Side-chain swaps in a minibinder against an Omp19 domain protein

The target is the alkaline proteinase inhibitor/outer membrane lipoprotein Omp19 domain-containing protein from an Alphaproteobacteria bacterium.

Target sequence: MRFGTTALLVLLGGGATLAQAPLDLDAVDPAMVADFLGDWTILNADGSKSCKVTLSREPTIGGMVIDIDPDCGKAFPVMNGVASWRLLEDWEIVLADATKKSLIHFTTPDNAYVAEPEMDGITTIVKMGSGLEN

Starting minibinder: EVVIPKKLEDENEPQIFEVEKDGITYKLEVKVKKTKDPDKARVIFKITDDNGVKWHYPKYADKNVPFTVQLSKDPNNTVKVRVIQ

The predicted pose of the binder on its target:
């Protein structure tokens, strides 16, 4: 039993877990990235709290520029620590702090899903104009 | 046509396929994620050619209906894919 002759193929097949790396925006159709840019609403579970953020393509420390409505920190105090956003290889959104540490990970924006970790009741993020906003 | 036979219990675990087109071998790392519509899936392709050049392609797909996947920056470099069940 010898992997030796095919060891290169095994290494190629084993790259899955590191796939939470940031998406290489030069290796995708630019129109698909553009669909993530613009205004989004962060919501809690029943929609009683919400706030607006704006995702931009401009680079900054930890990812890309996010503009956060001043009221976000009142609704969700963790938002006071958010300094950037990233788009991951699974096409998922991360909000990060000034030290590049991930604070909130949203798994796909088209489903009702739980933010991980759940911070201050933040549950979902919805693109404005998608039909899922309030 | 590439047929993705079934999704894994863990939708974050990729299925690995090889596709040859025009003398180039592509490795397709495919994740199938559920959507609000149970008849659809979000299919995420991470594609690596035999020179190590990467391409990423997302698709909202109808289950059991063939769809086109772009394998590279060239929009004419495509393959048909179908997700069953």
């Amino acid at each position: 039993m010898r992997f030796g002759t095919t060891a290169l193929l095994v290494l190629l097949g084993g790259g899955a877990t590191l796939a939470q790396a940031p998406l290489d925006l030069d290796a995708v159709d630019p129109a698909m990235v553009a669909d993530f840019l613009g205004d989004w609403t962060i919501l809690n579970a029943d929609g009683s709290k919400s706030c607006k953020v704006t995702l931009s393509r401009e680079p900054t420390i930890g990812g890309m520029v996010i503009d956060i409505d001043p009221d976000c920190g009142k609704a969700f105090p963790v938002m006071n620590g958010v300094a950037s956003w990233r788009l991951l290889e699974d096409w998922e959104i991360v909000l990060a702090d000034a030290t590049k540490k991930s604070l909130i990970h949203f798994t796909t924006p088209d489903n009702a899903y739980v933010a991980e970790p759940e911070m201050d009741g933040i549950t979902t993020i919805v693109k404005m104009g998608s039909g899922l906003e309030n | 046509e590439v047929v993705i036979p079934k999704k894994l219990e863990d939708e974050n675990e990729p299925q690995i396929f090889e596709v040859e087109k025009d003398g180039i071998t592509y490795k397709l790392e495919v994740k199938v994620k559920k959507t609000k519509d149970p008849d659809k899936a979000r299919v995420i392709f991470k594609i690596t050619d035999d020179n190590g050049v990467k391409w990423h392609y997302p698709k909202y797909a109808d289950k059991n209906v063939p769809f086109t996947v772009q394998l590279s920056k060239d929009p004419n470099n495509t393959v048909k894919v179908r997700v069953i069940q």

All structures and outcomes here are computed predictions, and none comes from a measurement of binding.

The first variant makes the swap p.Lys46Phe in the binder's fourth strand, where the lysine forms a salt bridge with the target's Glu89. This is expected to hurt badly, and the model can no longer place the binder reliably. An aromatic ring cannot replace a positive charge, so leaving Glu89 without its partner is a likely cause. The starting design remains the baseline.

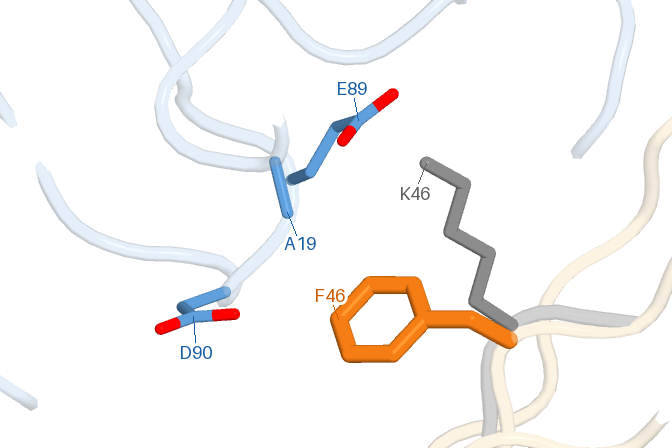
The swap p.Lys46Phe is overlaid on the earlier pose near the target's Ala19, Glu89 and Asp90, with the old side chain gray, the new one orange and target residues blue. Each close-up shows one of several predicted models, with close polar atoms joined by dashes; the text follows the consensus of the predictions, so the two can differ.

Next, p.Thr35Asn changes a binder loop residue that only grazes the target's Asp110 and Asn111. No real difference is expected, and the baseline stays. Asparagine, also small and polar, grazes the same pair. The binder's Lys33 loses its salt bridge to the target's Glu92 at no apparent cost.

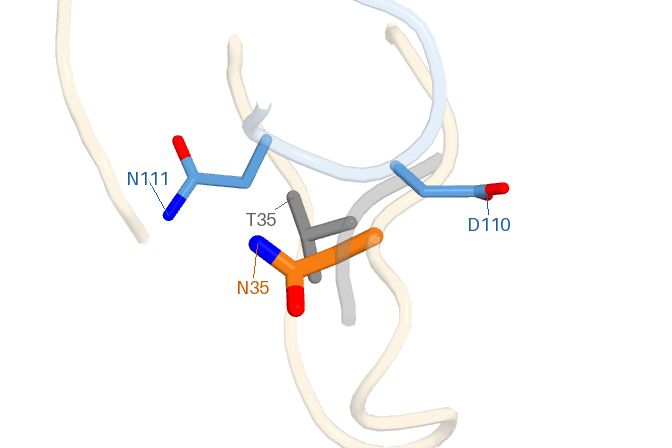
The swap p.Thr35Asn is shown with the target's Asp110 and Asn111.

The swap p.Lys33Asn replaces that third-strand lysine, which pairs with both Asp90 and Glu92 on the target. It is expected to hurt severely and is dropped. No dependable pose emerges. Since the Glu92 bridge alone seemed dispensable, the short, neutral asparagine may suffer from losing Asp90 as well, or from offering less positive charge to this acidic loop.

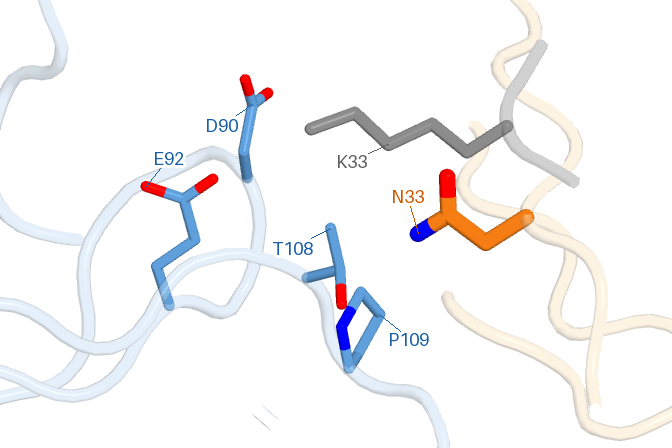
The swap p.Lys33Asn appears with the target's Asp90, Glu92, Thr108 and Pro109.

In the binder's fifth strand, p.Tyr57Ala removes a ring that rests against the target's helical Met32. This swap is expected to help, and it becomes the baseline. Alanine makes only faint contact with the target's Met32 and Trp91, but the binder shifts and its Tyr60 comes to lie against the target's Glu133. The bulky ring may have kept the strand from settling, so a side chain that makes contact can still be in the way.

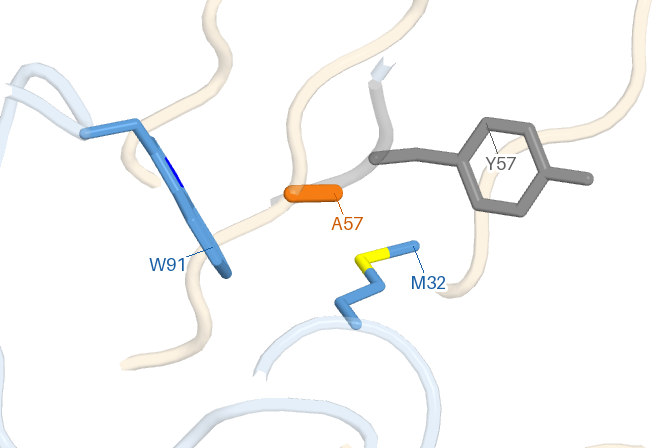
The swap p.Tyr57Ala is drawn beside the target's Met32 and Trp91.

The next variant combines p.His56Tyr and p.Tyr60Asp in the same strand. The histidine nestles among the target's Leu23, Ala27, Val28 and Glu89, with a backbone-to-backbone hydrogen bond to Ala27, while Tyr60 lies against the target's Asn111 and Glu133. The pair is expected to hurt greatly and is discarded. The binder's position becomes uncertain. Trading a ring for a negative charge near Glu133 could be responsible, but the two swaps cannot be separated here.

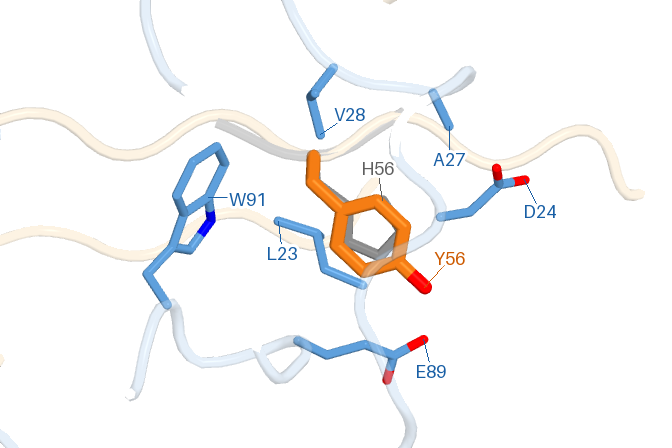
The swap p.His56Tyr is overlaid on the earlier pose among the target's Leu23, Asp24, Ala27, Val28, Glu89 and Trp91.

Now p.His56Tyr, at that same site, comes with p.Glu18Thr, which replaces a second-strand glutamate that brushes the target's Thr6. Together they are expected to hurt, so the baseline holds. Thr18 has no lasting contact. Tyr56 keeps the backbone bond to the target's Ala27 and adds a hydrogen bond to Glu89, but no longer lies against Val28. The pose moves, and the binder's Arg42 loses its hydrogen bond to the target's Trp91 backbone. Perhaps the larger ring fits only at the expense of other contacts.

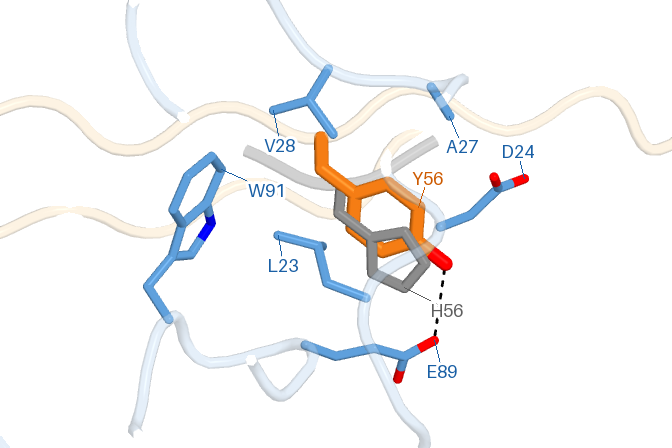
The swap p.His56Tyr is shown with the target's Leu23, Asp24, Ala27, Val28, Glu89 and Trp91.

Another variant pairs p.His56Tyr with p.Pro58Met. The histidine sits in its Leu23, Ala27, Val28 and Glu89 site on the target, and the proline leans on the target's Met32 and Trp91. This combination is expected to help, and both swaps join p.Tyr57Ala in the baseline. Tyr56 keeps all of the histidine's partners and hydrogen-bonds to Glu89, while Met58 covers Met32 and Trp91. As the binder moves, its Ala57 backbone gains a hydrogen bond to Trp91 and its Arg42 gains one to the target's Tyr113.

Some contacts go: the binder's Lys33 and Tyr60 part from the target's Glu92 and Glu133, respectively, and Lys46 keeps its salt bridge to Glu89 but no longer presses against it. Flexible, hydrophobic methionine may free the strand to accommodate the tyrosine, though neither swap is tested alone.

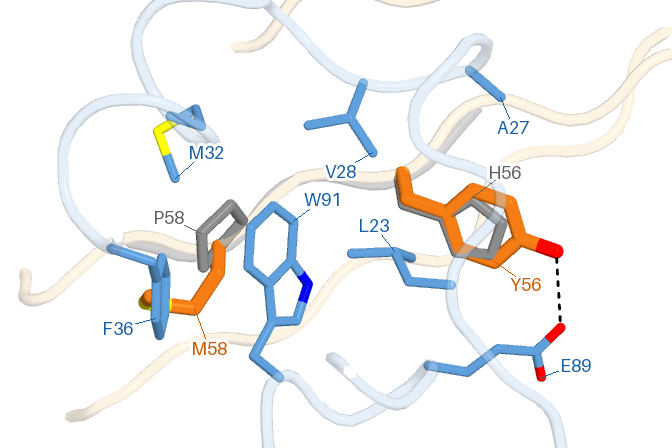
The swaps p.His56Tyr and p.Pro58Met appear with the target's Leu23, Ala27, Val28, Met32, Phe36, Glu89 and Trp91.

The swap p.Asp10Asn neutralizes a binder loop residue with no regular partner on the target. The prediction is essentially unchanged, and the swap is not kept. Asparagine finds no partner either, so the charge here seems to matter little.

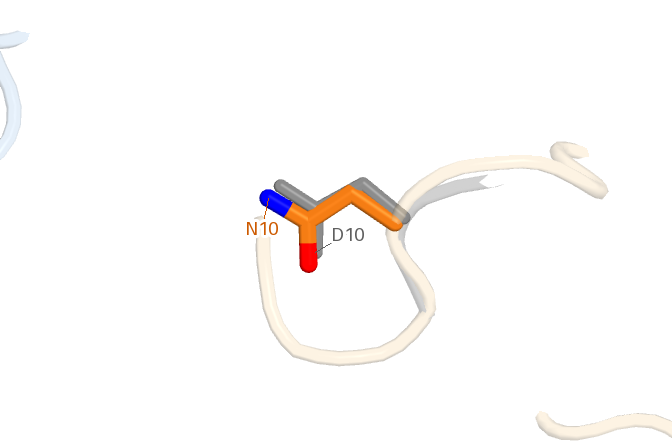
The swap p.Asp10Asn is shown with the old binder laid onto the new pose and no target residue nearby.

In the following variant, p.Glu18Thr accompanies the loop swap p.Asn51Gln, and neither old residue now holds a contact with the target. The pair is expected neither to help nor to hurt and is left out. Both new residues also stay clear. This hints that the earlier setback with Thr18 owed more to Tyr56 in a strand that still carried Pro58, although the baselines differ.

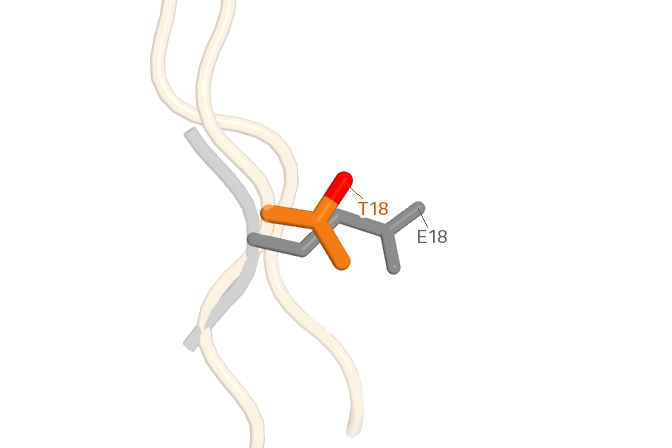
The swap p.Glu18Thr is shown with no target residue close enough to draw.

With p.Lys27Arg, the change falls on a third-strand binder lysine outside the interface. The expected effect is negligible, and the baseline stands. Arginine preserves the charge and likewise stays out of contact.

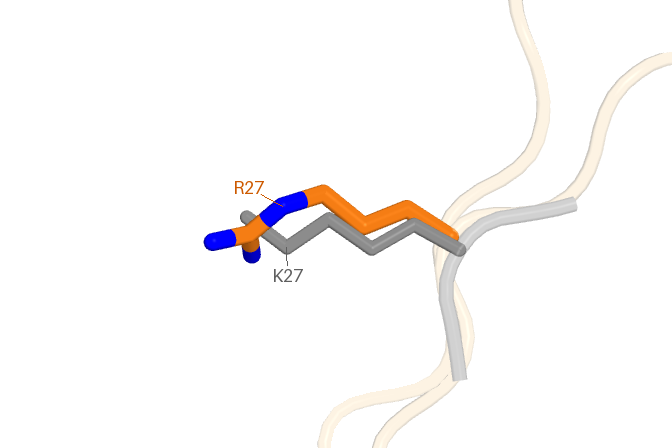
The swap p.Lys27Arg has no target residue within view.

The swaps p.Leu8Pro, in a loop, and p.Glu20Thr, in the second strand, replace binder residues that do not engage the target. The outlook stays about level, so neither is adopted. The new residues remain uninvolved, which probably explains the tolerance. The binder's Arg42 settles against the target's Asn111 and its Tyr60 against Glu133, without evident benefit.

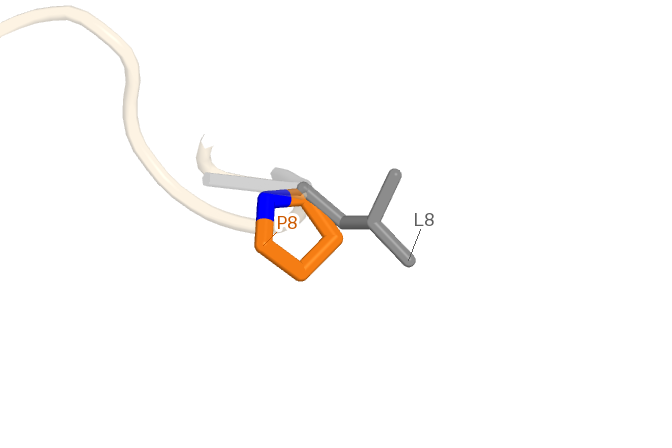
The swap p.Leu8Pro is drawn with no target residue in range.

Next come p.Lys36Arg and p.Ala57Asn. The binder's loop lysine rests on the target's Asp110, and the alanine's backbone hydrogen-bonds to the target's Trp91. This variant is expected to hurt and is set aside. Arg36 adds a salt bridge to Asp110, Asn57 keeps the backbone bond, and the binder's Lys33 pairs with the target's Asp90 and Glu92. However, the binder's Arg42 loses its hydrogen bonds to the Trp91 backbone and Asn111. Either swap could be the cause, though crowding at position 57 would agree with the gain from trimming the tyrosine there.

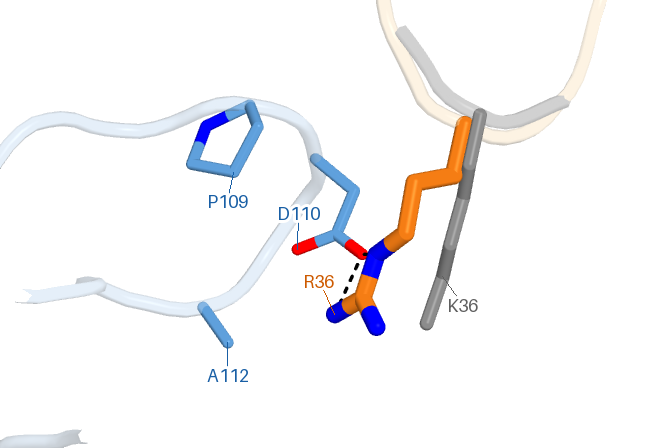
The swap p.Lys36Arg is shown by the target's Pro109, Asp110 and Ala112, with the old binder laid onto the new pose.

The swap p.Glu13Val alters a binder loop residue that lacks a stable target contact. Little change is expected, and the baseline is retained. Valine finds no lasting use for its hydrophobic surface, and the binder's Arg42 again leans on the target's Asn111.

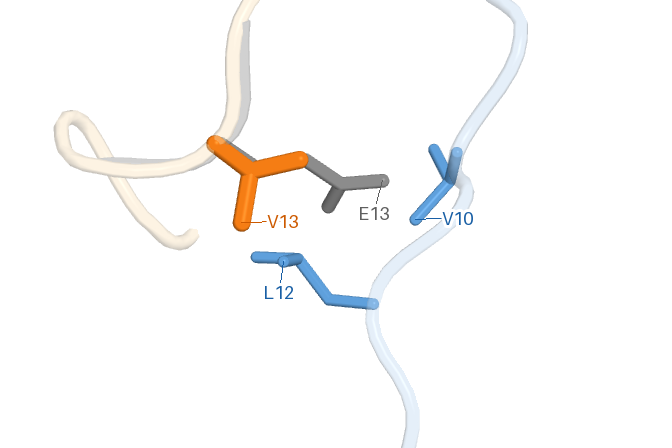
The swap p.Glu13Val appears near the target's Val10 and Leu12, with the old binder laid onto the new pose.

Another variant joins p.Glu20Thr to p.Lys40Glu in the binder's fourth strand, both at positions without a consistent target partner. These are expected to hurt and are not carried forward. Neither new residue makes a steady contact. The binder's Lys33, Lys34 and Tyr60 gain polar links to the target's Glu92, Asp110 and Asn111, respectively, while its Thr35 leaves Asp110 and its Arg42 loses the bond to Tyr113. Direct contacts offer no clear explanation. Since Thr20 was tolerated before, the charge reversal at position 40 is the likelier suspect against this acidic surface.

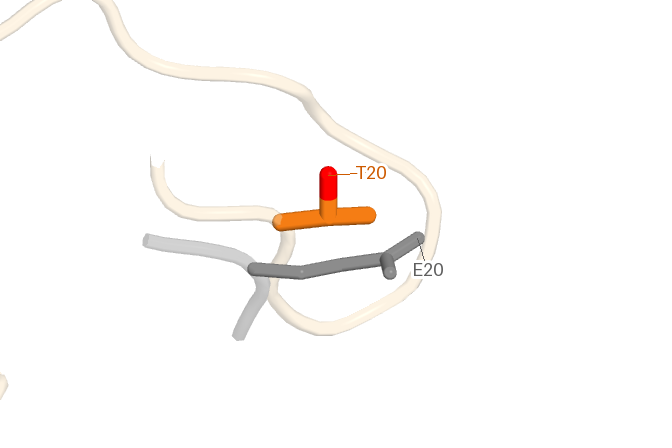
The swap p.Glu20Thr is shown without any nearby target residue.

The swap p.Ala57Pro replaces the binder alanine whose backbone bonds to the target's Trp91. It is expected to hurt a great deal, and alanine stays. Proline hardly reaches Trp91, and the bond disappears. The binder shifts, its Arg42 loses hydrogen bonds to the target's Trp91 backbone and Thr108, and its Thr35 leaves Asp110. A new bond from the binder's Lys73 to the target's Asp26 backbone does not compensate. Proline's ring restricts the backbone and probably distorts the strand.

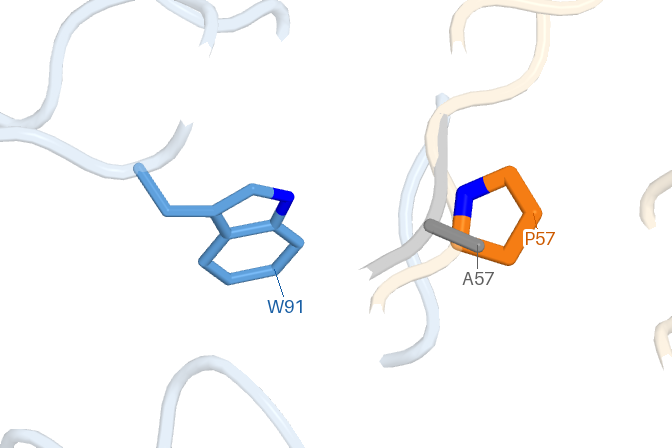
The swap p.Ala57Pro is drawn next to the target's Trp91.

With p.Lys46Glu and p.Lys54Ala, one replaced lysine forms the salt bridge to the target's Glu89 and the other skims the target's Ala27. The pair is expected to hurt, leaving the baseline in place. Ala54 still skims Ala27, but Glu46 puts a negative charge beside Glu89. The binder's Thr35 loses the target's Asp110 and its Arg42 loses the bond to Thr108, although its Lys34, Lys36 and Arg42 pick up contacts with Asp110, Asn134 and Asn111, respectively. Repulsion is the probable cause, consistent with the phenylalanine result at position 46, though Ala54 is not tested separately.

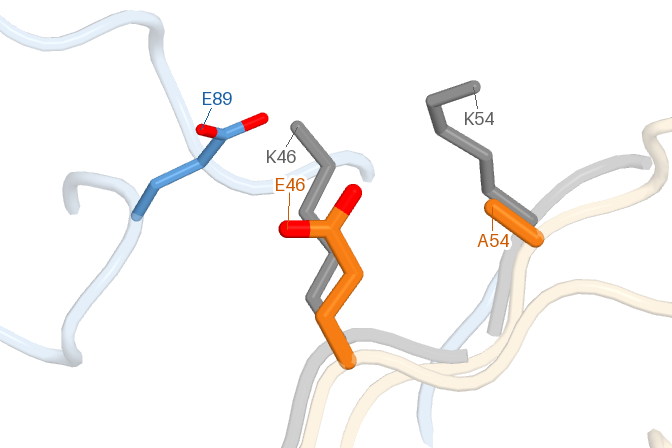
The swaps p.Lys46Glu and p.Lys54Ala are shown with the target's Glu89.

The binder loop swaps p.Asp10Asn and p.Glu13Val now come together, replacing acids that have no steady hold on the target. As with each alone, no appreciable change is expected, and they are not kept. Both positions remain out of contact, and the return of the bridge from the binder's Lys33 to the target's Glu92 brings no clear gain.

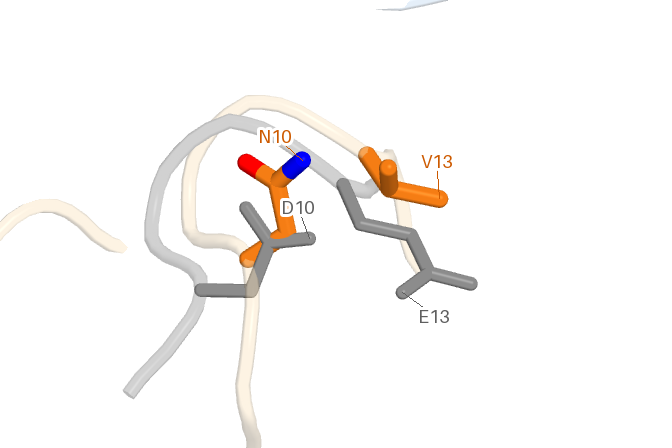
The swaps p.Asp10Asn and p.Glu13Val are shown with no target residue close by.

The best design overall carries p.His56Tyr, p.Tyr57Ala and p.Pro58Met. It is predicted to be far better than the start, with a confidently modelled interface.

Final minibinder: EVVIPKKLEDENEPQIFEVEKDGITYKLEVKVKKTKDPDKARVIFKITDDNGVKWYAMKYADKNVPFTVQLSKDPNNTVKVRVIQ

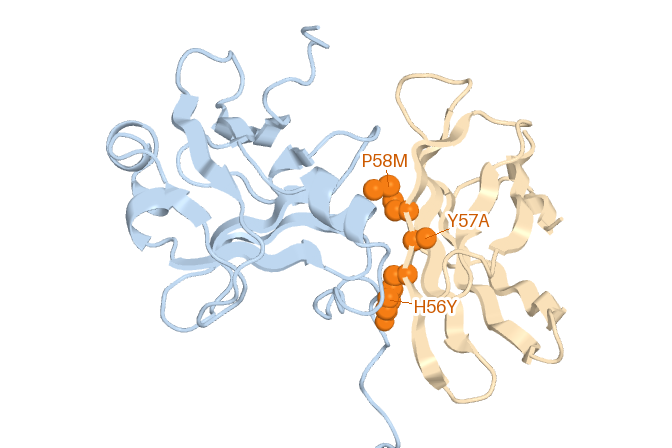
The whole final complex shows the target in pale blue, the binder in pale orange and the side chains that differ from the start as orange spheres.

Against this target, the predictions favor a binder strand that fits closely along a mostly hydrophobic patch. The binder's Trp55 covers the target's Ala27, Val28 and Asp29, and its Tyr56 lies among Leu23, Ala27, Val28 and Glu89, hydrogen-bonding to Ala27 and Glu89. Tyrosine is favored there only in the company of Met58, which covers the target's Met32 and Trp91. Between them, position 57 does best with small alanine, whose backbone bonds to Trp91.

The predictions also favor positive side chains facing the target's acidic loops: the binder's Lys46 at Glu89, Lys31 at Asp90 and Lys36 at Asp110. Lys33 seems worth keeping even though its salt bridges come and go. The binder's Arg42 is never swapped, but it bonds to the target's Trp91 backbone, Thr108, Asn111 and Tyr113, and losing parts of that network repeatedly accompanies poorer predictions. The binder's Ile44 against Asp90, Thr35 against Asp110 and Asn111, and Tyr60 against Asn111 complete the interface.

The predictions argue against bulk or proline at binder position 57 and against losing the positive charge at 33 or 46. Less certainly, since these swaps come in pairs, they disfavor acids at 40 and 60. The swaps at binder positions 8, 10, 13, 27 and 51, away from the interface, offer no expected gain.